# Nanobody designs against a Sel1 repeat family protein from Burkholderiaceae

Target: MSKYFLEGREVPETDAASAWFAHAASSGIEISRAIDIWEDAATLEGDNSRLAVGEAGIRIEFTTKK

Starting nanobody (both chains numbered sequentially): QVKLQQSGGGLVQPGGSLRLSCAASESILGDYFWGWYRQAPGNQRELVATILKRGLKFYADSVKGRFTISRDNAKNTVYLQMNNLEPGDTAVYYCNLQIRNPRGTWDEYWGQGTQVTVSS

Predicted structure:
Amino acid sequence: MSKYFLEGREVPETDAASAWFAHAASSGIEISRAIDIWEDAATLEGDNSRLAVGEAGIRIEFTTKK
Amino acid sequence: QVKLQQSGGGLVQPGGSLRLSCAASESILGDYFWGWYRQAPGNQRELVATILKRGLKFYADSVKGRFTISRDNAKNTVYLQMNNLEPGDTAVYYCNLQIRNPRGTWDEYWGQGTQVTVSS
Repeated sequence: MSKYFLEGREVPETDAASAWFAHAASSGIEISRAIDIWEDAATLEGDNSRLAVGEAGIRIEFTTKK
Repeated sequence: QVKLQQSGGGLVQPGGSLRLSCAASESILGDYFWGWYRQAPGNQRELVATILKRGLKFYADSVKGRFTISRDNAKNTVYLQMNNLEPGDTAVYYCNLQIRNPRGTWDEYWGQGTQVTVSS
């Protein structure tokens, strides 16, 4: 399962998502786009989306192997 | 065409509670998300709360801990429970529904708006 960090502190997904959506709103990013980025950032192929949420101080750590 | 019908607004004293409802005219097929927005006179419309199909919720900082978004899928309805209301919560509240279309983009639908007034 993915772990979410906001400014270096581990937080529940809902807290990290709230920070992302606040950043997206202040940056003029439409909510549907912000949702697509958020959902993509937790996937193995989501490197670009993880960079985008990183601008809001969010780091996502997910399990890549068993 | 999906239509959204809102109810539940009104006048309330500070510290009071209200519950807003927004019902879609038909069942929602496919991927979707709900949102609540508000707009006070002279201000831009702002996002208040969102709930995704998978149940993830998120809130504006100004309402976190006081407002709760929820939904009843059998009734095609989203709710906003607003507790500990403050005069700064006075606004017209709009529900919003976005549904993923076959082209992979989002079709957007707005409710008619309902006034919430918190008198000091």

Every structure and binding outcome here is a computer prediction, not a measurement.

## 1. F58→M and Q98→L

With F58→M in CDR2 and Q98→L in CDR3, the binder likely ranked far below the reference, our starting nanobody. F58 had rested against target S18, F21, I31 and I35, while Q98 only grazed I31 and S32. The variant had no reliable placement on the target. Losing the ring was a plausible cause, but we couldn't separate the substitutions.

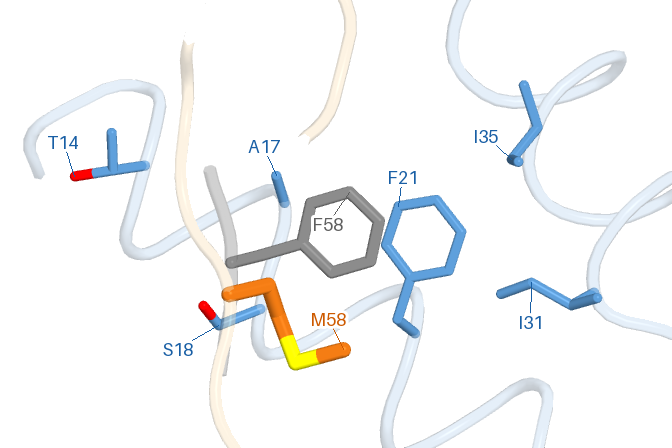
F58→M near target F21, I31 and I35, with the old side chain gray, the new one orange and target residues blue. Throughout, dashed lines are the polar contacts of just the one model drawn; only those that persist from model to model count as bonds in the text.

## 2. K57→L

I'd call K57→L, in CDR2, a heavy loser for predicted binding. The lysine's backbone had hydrogen-bonded to target T14, whereas leucine merely brushed S18. Binder L52 reached target F21, but R54 lost its salt bridge to E39 and F58 left S18. Since leucine has the same backbone groups, I suspected a disturbed loop.

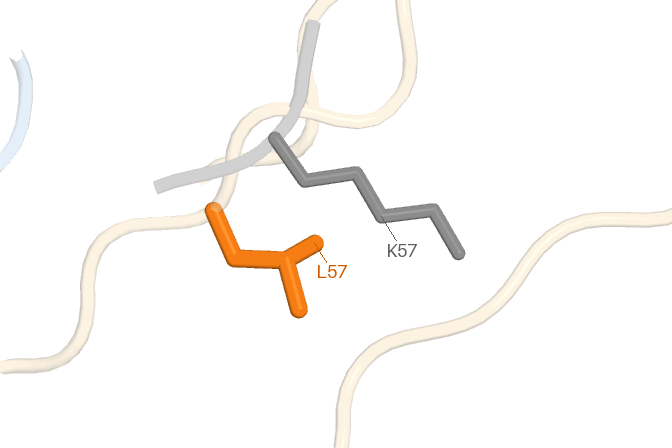
K57→L, with no target residue close enough to draw.

## 3. L29→T

Predicted affinity after L29→T was essentially unchanged. Neither side chain at this CDR1 position kept steady contact with the target, which probably explained the tolerance. Binder R54 stopped packing against target E39 but kept the salt bridge, and we stayed with the reference.

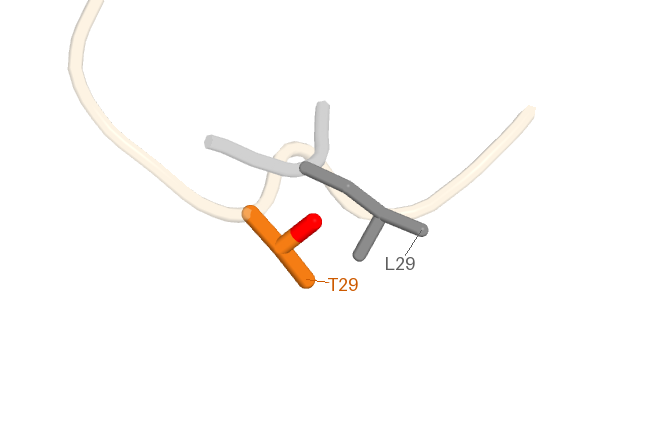
L29→T, with no target residue within drawing range.

## 4. F33→L

If F33→L were made, the model suggested, binding would be severely compromised. This CDR1 ring had covered target I31, S32 and I35, and with leucine no dependable complex emerged. Leucine is hydrophobic too, so this helical surface seemed to need the ring's size or flat shape.

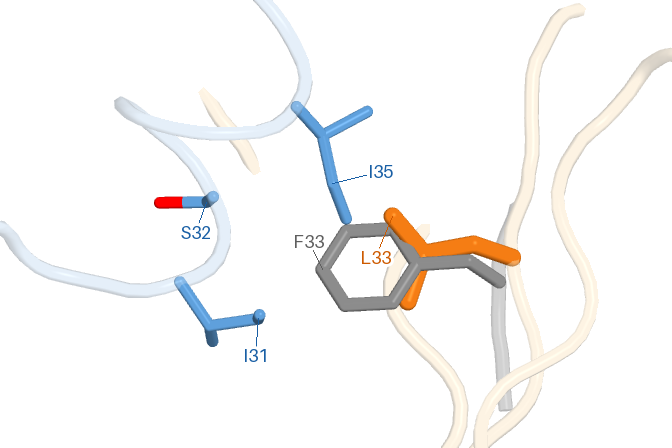
F33→L beside target I31, S32 and I35.

## 5. L56→F

The L56→F variant was predicted to bind much less tightly than the reference. This CDR2 leucine had leaned on target E13 and T14, but phenylalanine lay against A17, S18 and F21, and the nanobody sat differently.

Binder L52 and F58 gained contacts, but the R54 salt bridge to target E39 and the K57 hydrogen bond to T14 disappeared. Binder D31 also approached the like-charged E39. The extra bulk apparently bought packing at the expense of polar partners.

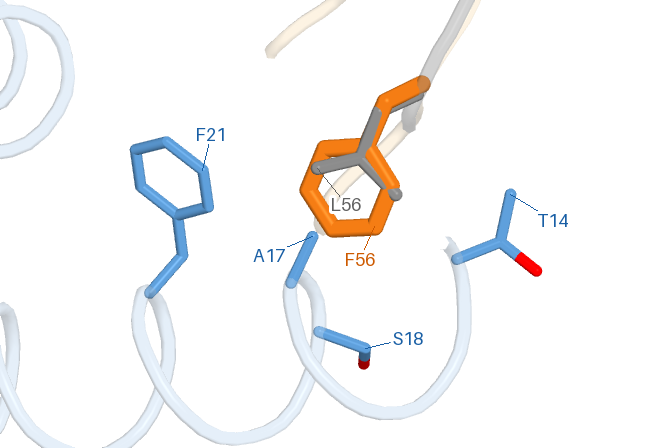
L56→F near target T14, A17, S18 and F21, with the old binder overlaid on the new placement.

## 6. F58→Y

With F58→Y, the binder likely ranked above the reference. The ring kept target F21 but exchanged S18, I31 and I35 for A22 and A25, small residues that leave room for an aromatic face. Binder T50, L52 and L56 picked up target I31, F21 and A17, respectively.

This broader packing seemingly outweighed losing the K57 hydrogen bond to target T14, the framework K64 salt bridge to D15, and R54's packing on E39. We saw no hydrogen bond from the new hydroxyl. This design became the reference.

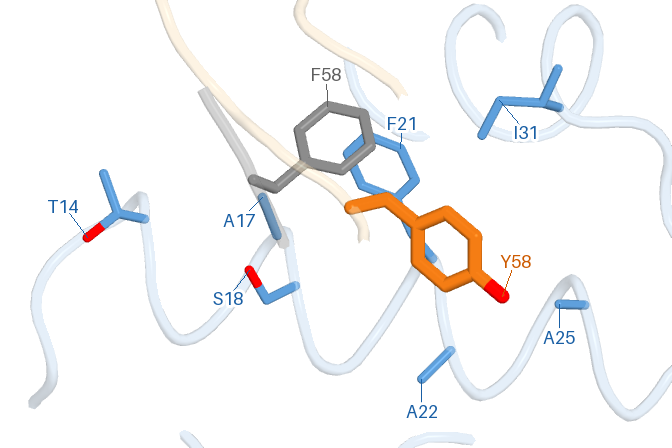
F58→Y among target residues including F21, A22 and A25.

## 7. T105→G

I'd call T105→G neutral for predicted binding. This CDR3 position had no lasting target contact before or after, so its side chain appeared dispensable. The reference kept threonine.

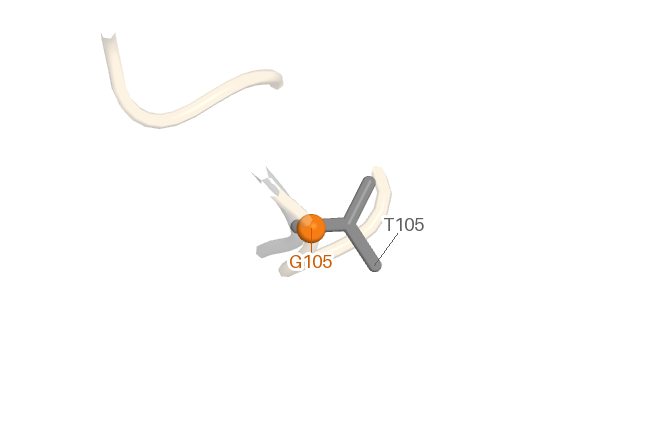
T105→G, with no target residue near enough to show.

## 8. Y58→L

Predicted affinity after Y58→L was reduced. Leucine touched target A17 and F21 but gave up tyrosine's A22 and A25. Binder R54 regained packing on target E39, while L52 lost F21 and L56 lost A17. I inferred that the shorter side chain couldn't cover the same stretch of helix.

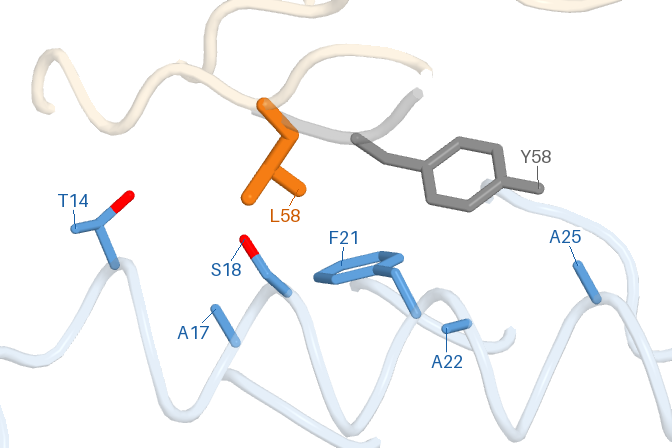
Y58→L near target A17, F21, A22 and A25.

## 9. L52→Q and K57→G

If L52→Q and K57→G were made together, binding would probably be badly compromised. In CDR2, L52 had nestled against target F21 and I35, while K57 only skimmed S18 and F21. The model couldn't place this variant with confidence. An amide on a hydrophobic patch or a glycine loosening the loop could have been responsible.

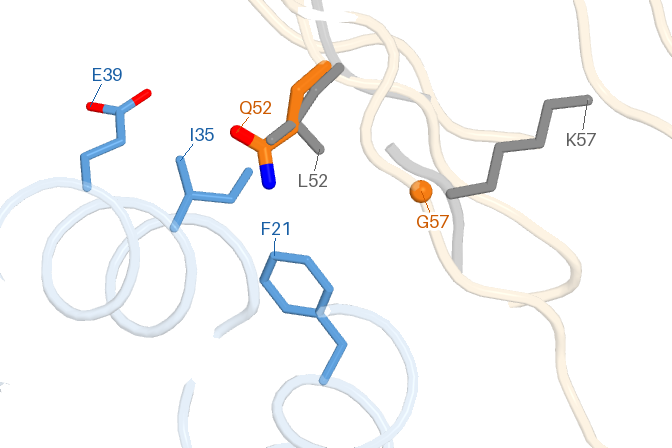
L52→Q and K57→G, with target F21, I35 and E39.

## 10. L52→T and E108→P

The variant carrying L52→T and E108→P was predicted to bind more tightly than the reference. Threonine kept target I35 and released F21, which binder L56 now reached. In CDR3, position 108 had no steady target contact as either residue.

A smaller residue at 52 may have let CDR2 settle, or proline may have stiffened CDR3. We couldn't credit either alone, and both entered the new reference.

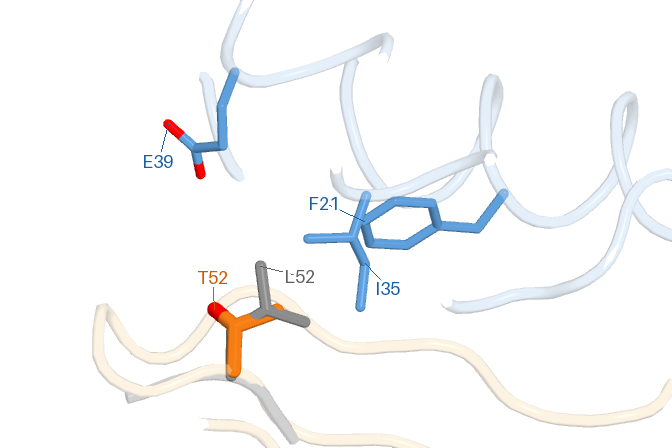
L52→T beside target F21, I35 and E39.

## 11. Y58→I

With Y58→I, the binder likely ranked far below the reference. Of tyrosine's partners on the target, isoleucine kept F21 and lost A22 and A25. Binder T50 left target I31, L56 left F21, and K57 lost the backbone hydrogen bond it was now making to S18.

Added packing by binder R54 and W106 didn't compensate. As with leucine, an aliphatic side chain seemed a poor stand-in for the ring.

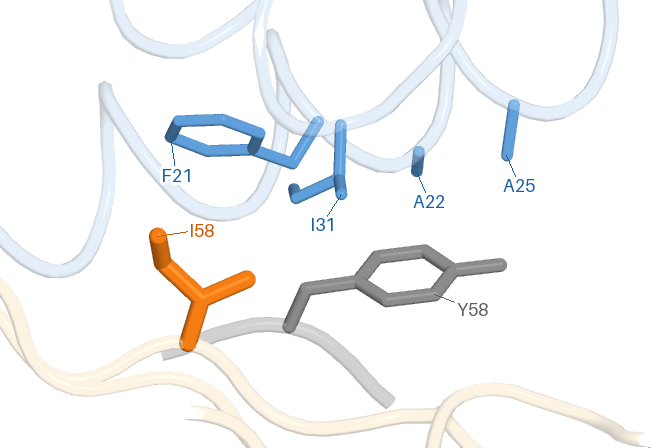
Y58→I near target F21, A22, A25 and I31.

## 12. F33→Y and T52→A

I'd call F33→Y with T52→A a major loser for predicted binding. Both original residues had contacted target I35, with F33 also covering S32, and the variant found no convincing fit. The hydroxyl may have been hard to bury, or alanine may have left a gap. The pair couldn't tell us which.

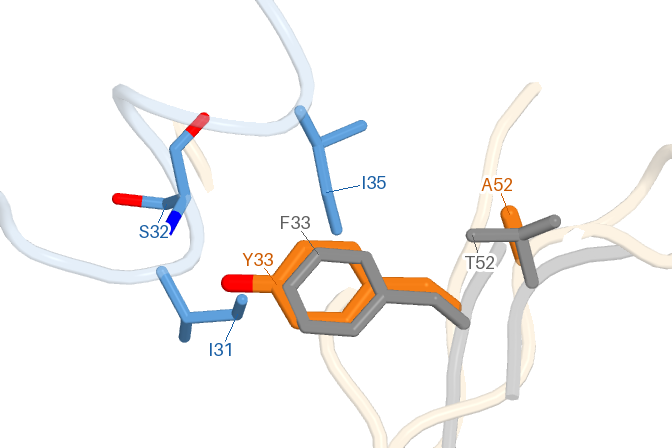
F33→Y and T52→A beside target I31, S32 and I35.

## 13. T52→L and R54→K

Predicted affinity after T52→L and R54→K was reduced. Leucine reclaimed target F21, and binder L56 lost it. Arginine in CDR2 had bridged target E13 and E39, whereas lysine held only E13. Binder R100 picked up E39, but binder D31 also drew near that negative charge.

Arginine's broad charged group may be better at spanning the glutamates, although the change at 52 could also have caused the drop.

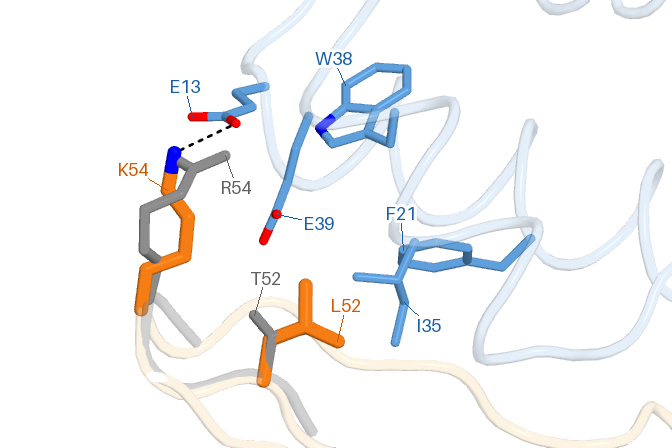
R54→K and T52→L among target residues including E13, F21, I35 and E39.

## 14. K57→E

If K57→E were made, binding would probably be about the same. Glutamate preserved the backbone hydrogen bond to target S18 despite reversing the charge, suggesting that the main chain did the work here. The reference kept lysine.

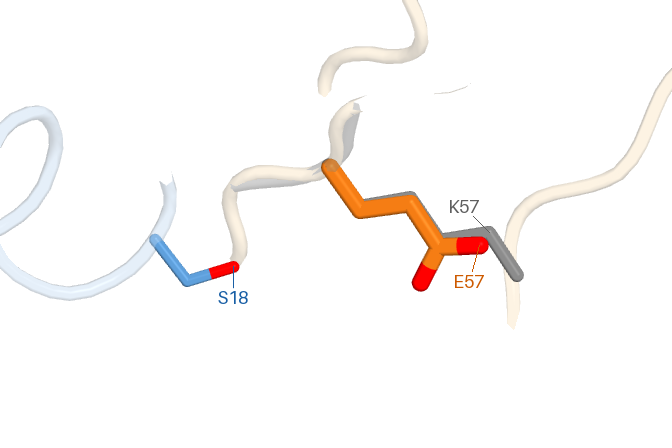
K57→E beside target S18.

## 15. T50→G

The T50→G variant was predicted to bind less tightly than the reference. This CDR2 threonine had pressed against target I31, and glycine offered no steady contact. Binder F33 also lost target S32, although W106 gained I35. Even this small side chain appeared to be useful filling.

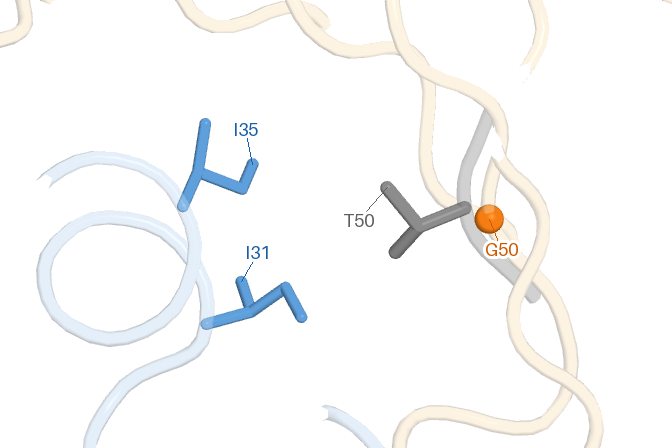
T50→G near target I31 and I35.

## 16. K57→Y

With K57→Y, the binder likely ranked alongside the reference, which we kept. Tyrosine retained the backbone hydrogen bond to target S18 and added packing there, to no clear benefit. Position 57 thus accepted quite different side chains. Leucine's earlier setback came on another reference, and the contacts didn't fully explain the difference.

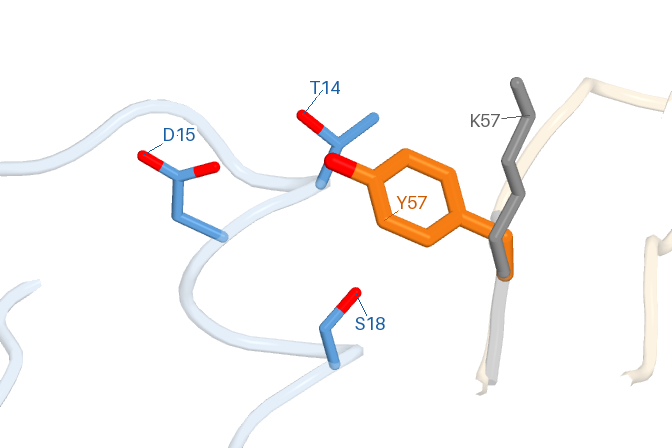
K57→Y near target T14, D15 and S18.

## What this target wanted

The best design was the tenth, carrying L52→T, F58→Y and E108→P. It had a confidently modelled interface and was predicted to bind far better than the start.

Its sequence: QVKLQQSGGGLVQPGGSLRLSCAASESILGDYFWGWYRQAPGNQRELVATITKRGLKYYADSVKGRFTISRDNAKNTVYLQMNNLEPGDTAVYYCNLQIRNPRGTWDPYWGQGTQVTVSS

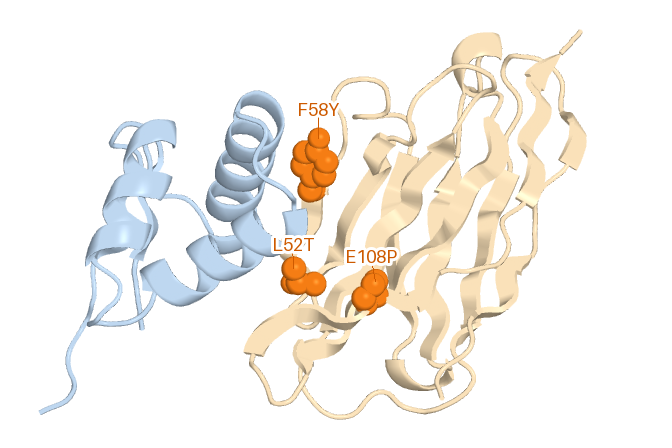
The whole final complex, with the target pale blue, the binder pale orange and side chains that differ from the start as orange spheres.

The predictions favored aromatic rings against the target's helices: binder F33 on S32 and I35, and Y58 on F21, A22 and A25. Around them, they favored modest side chains, with binder T50 and framework L47 on target I31, T52 on I35, and L56 along E13, T14, A17 and F21. Threonine's advantage at 52 was never isolated.

The favored design also met the target's acids, with binder R54 bridging E13 and E39, and R100 and W106 engaging D36, although we never varied those last two. Binder position 57 mainly supplied a backbone hydrogen bond to target S18, while 29 and 105 tolerated the changes tried.

The predictions argued against aliphatic replacements at binder positions 33 and 58, a bulky ring at 56, glycine at 50 and, at least in the starting nanobody, leucine at 57. More tentatively, they favored keeping target E39 paired with R54 and away from binder D31.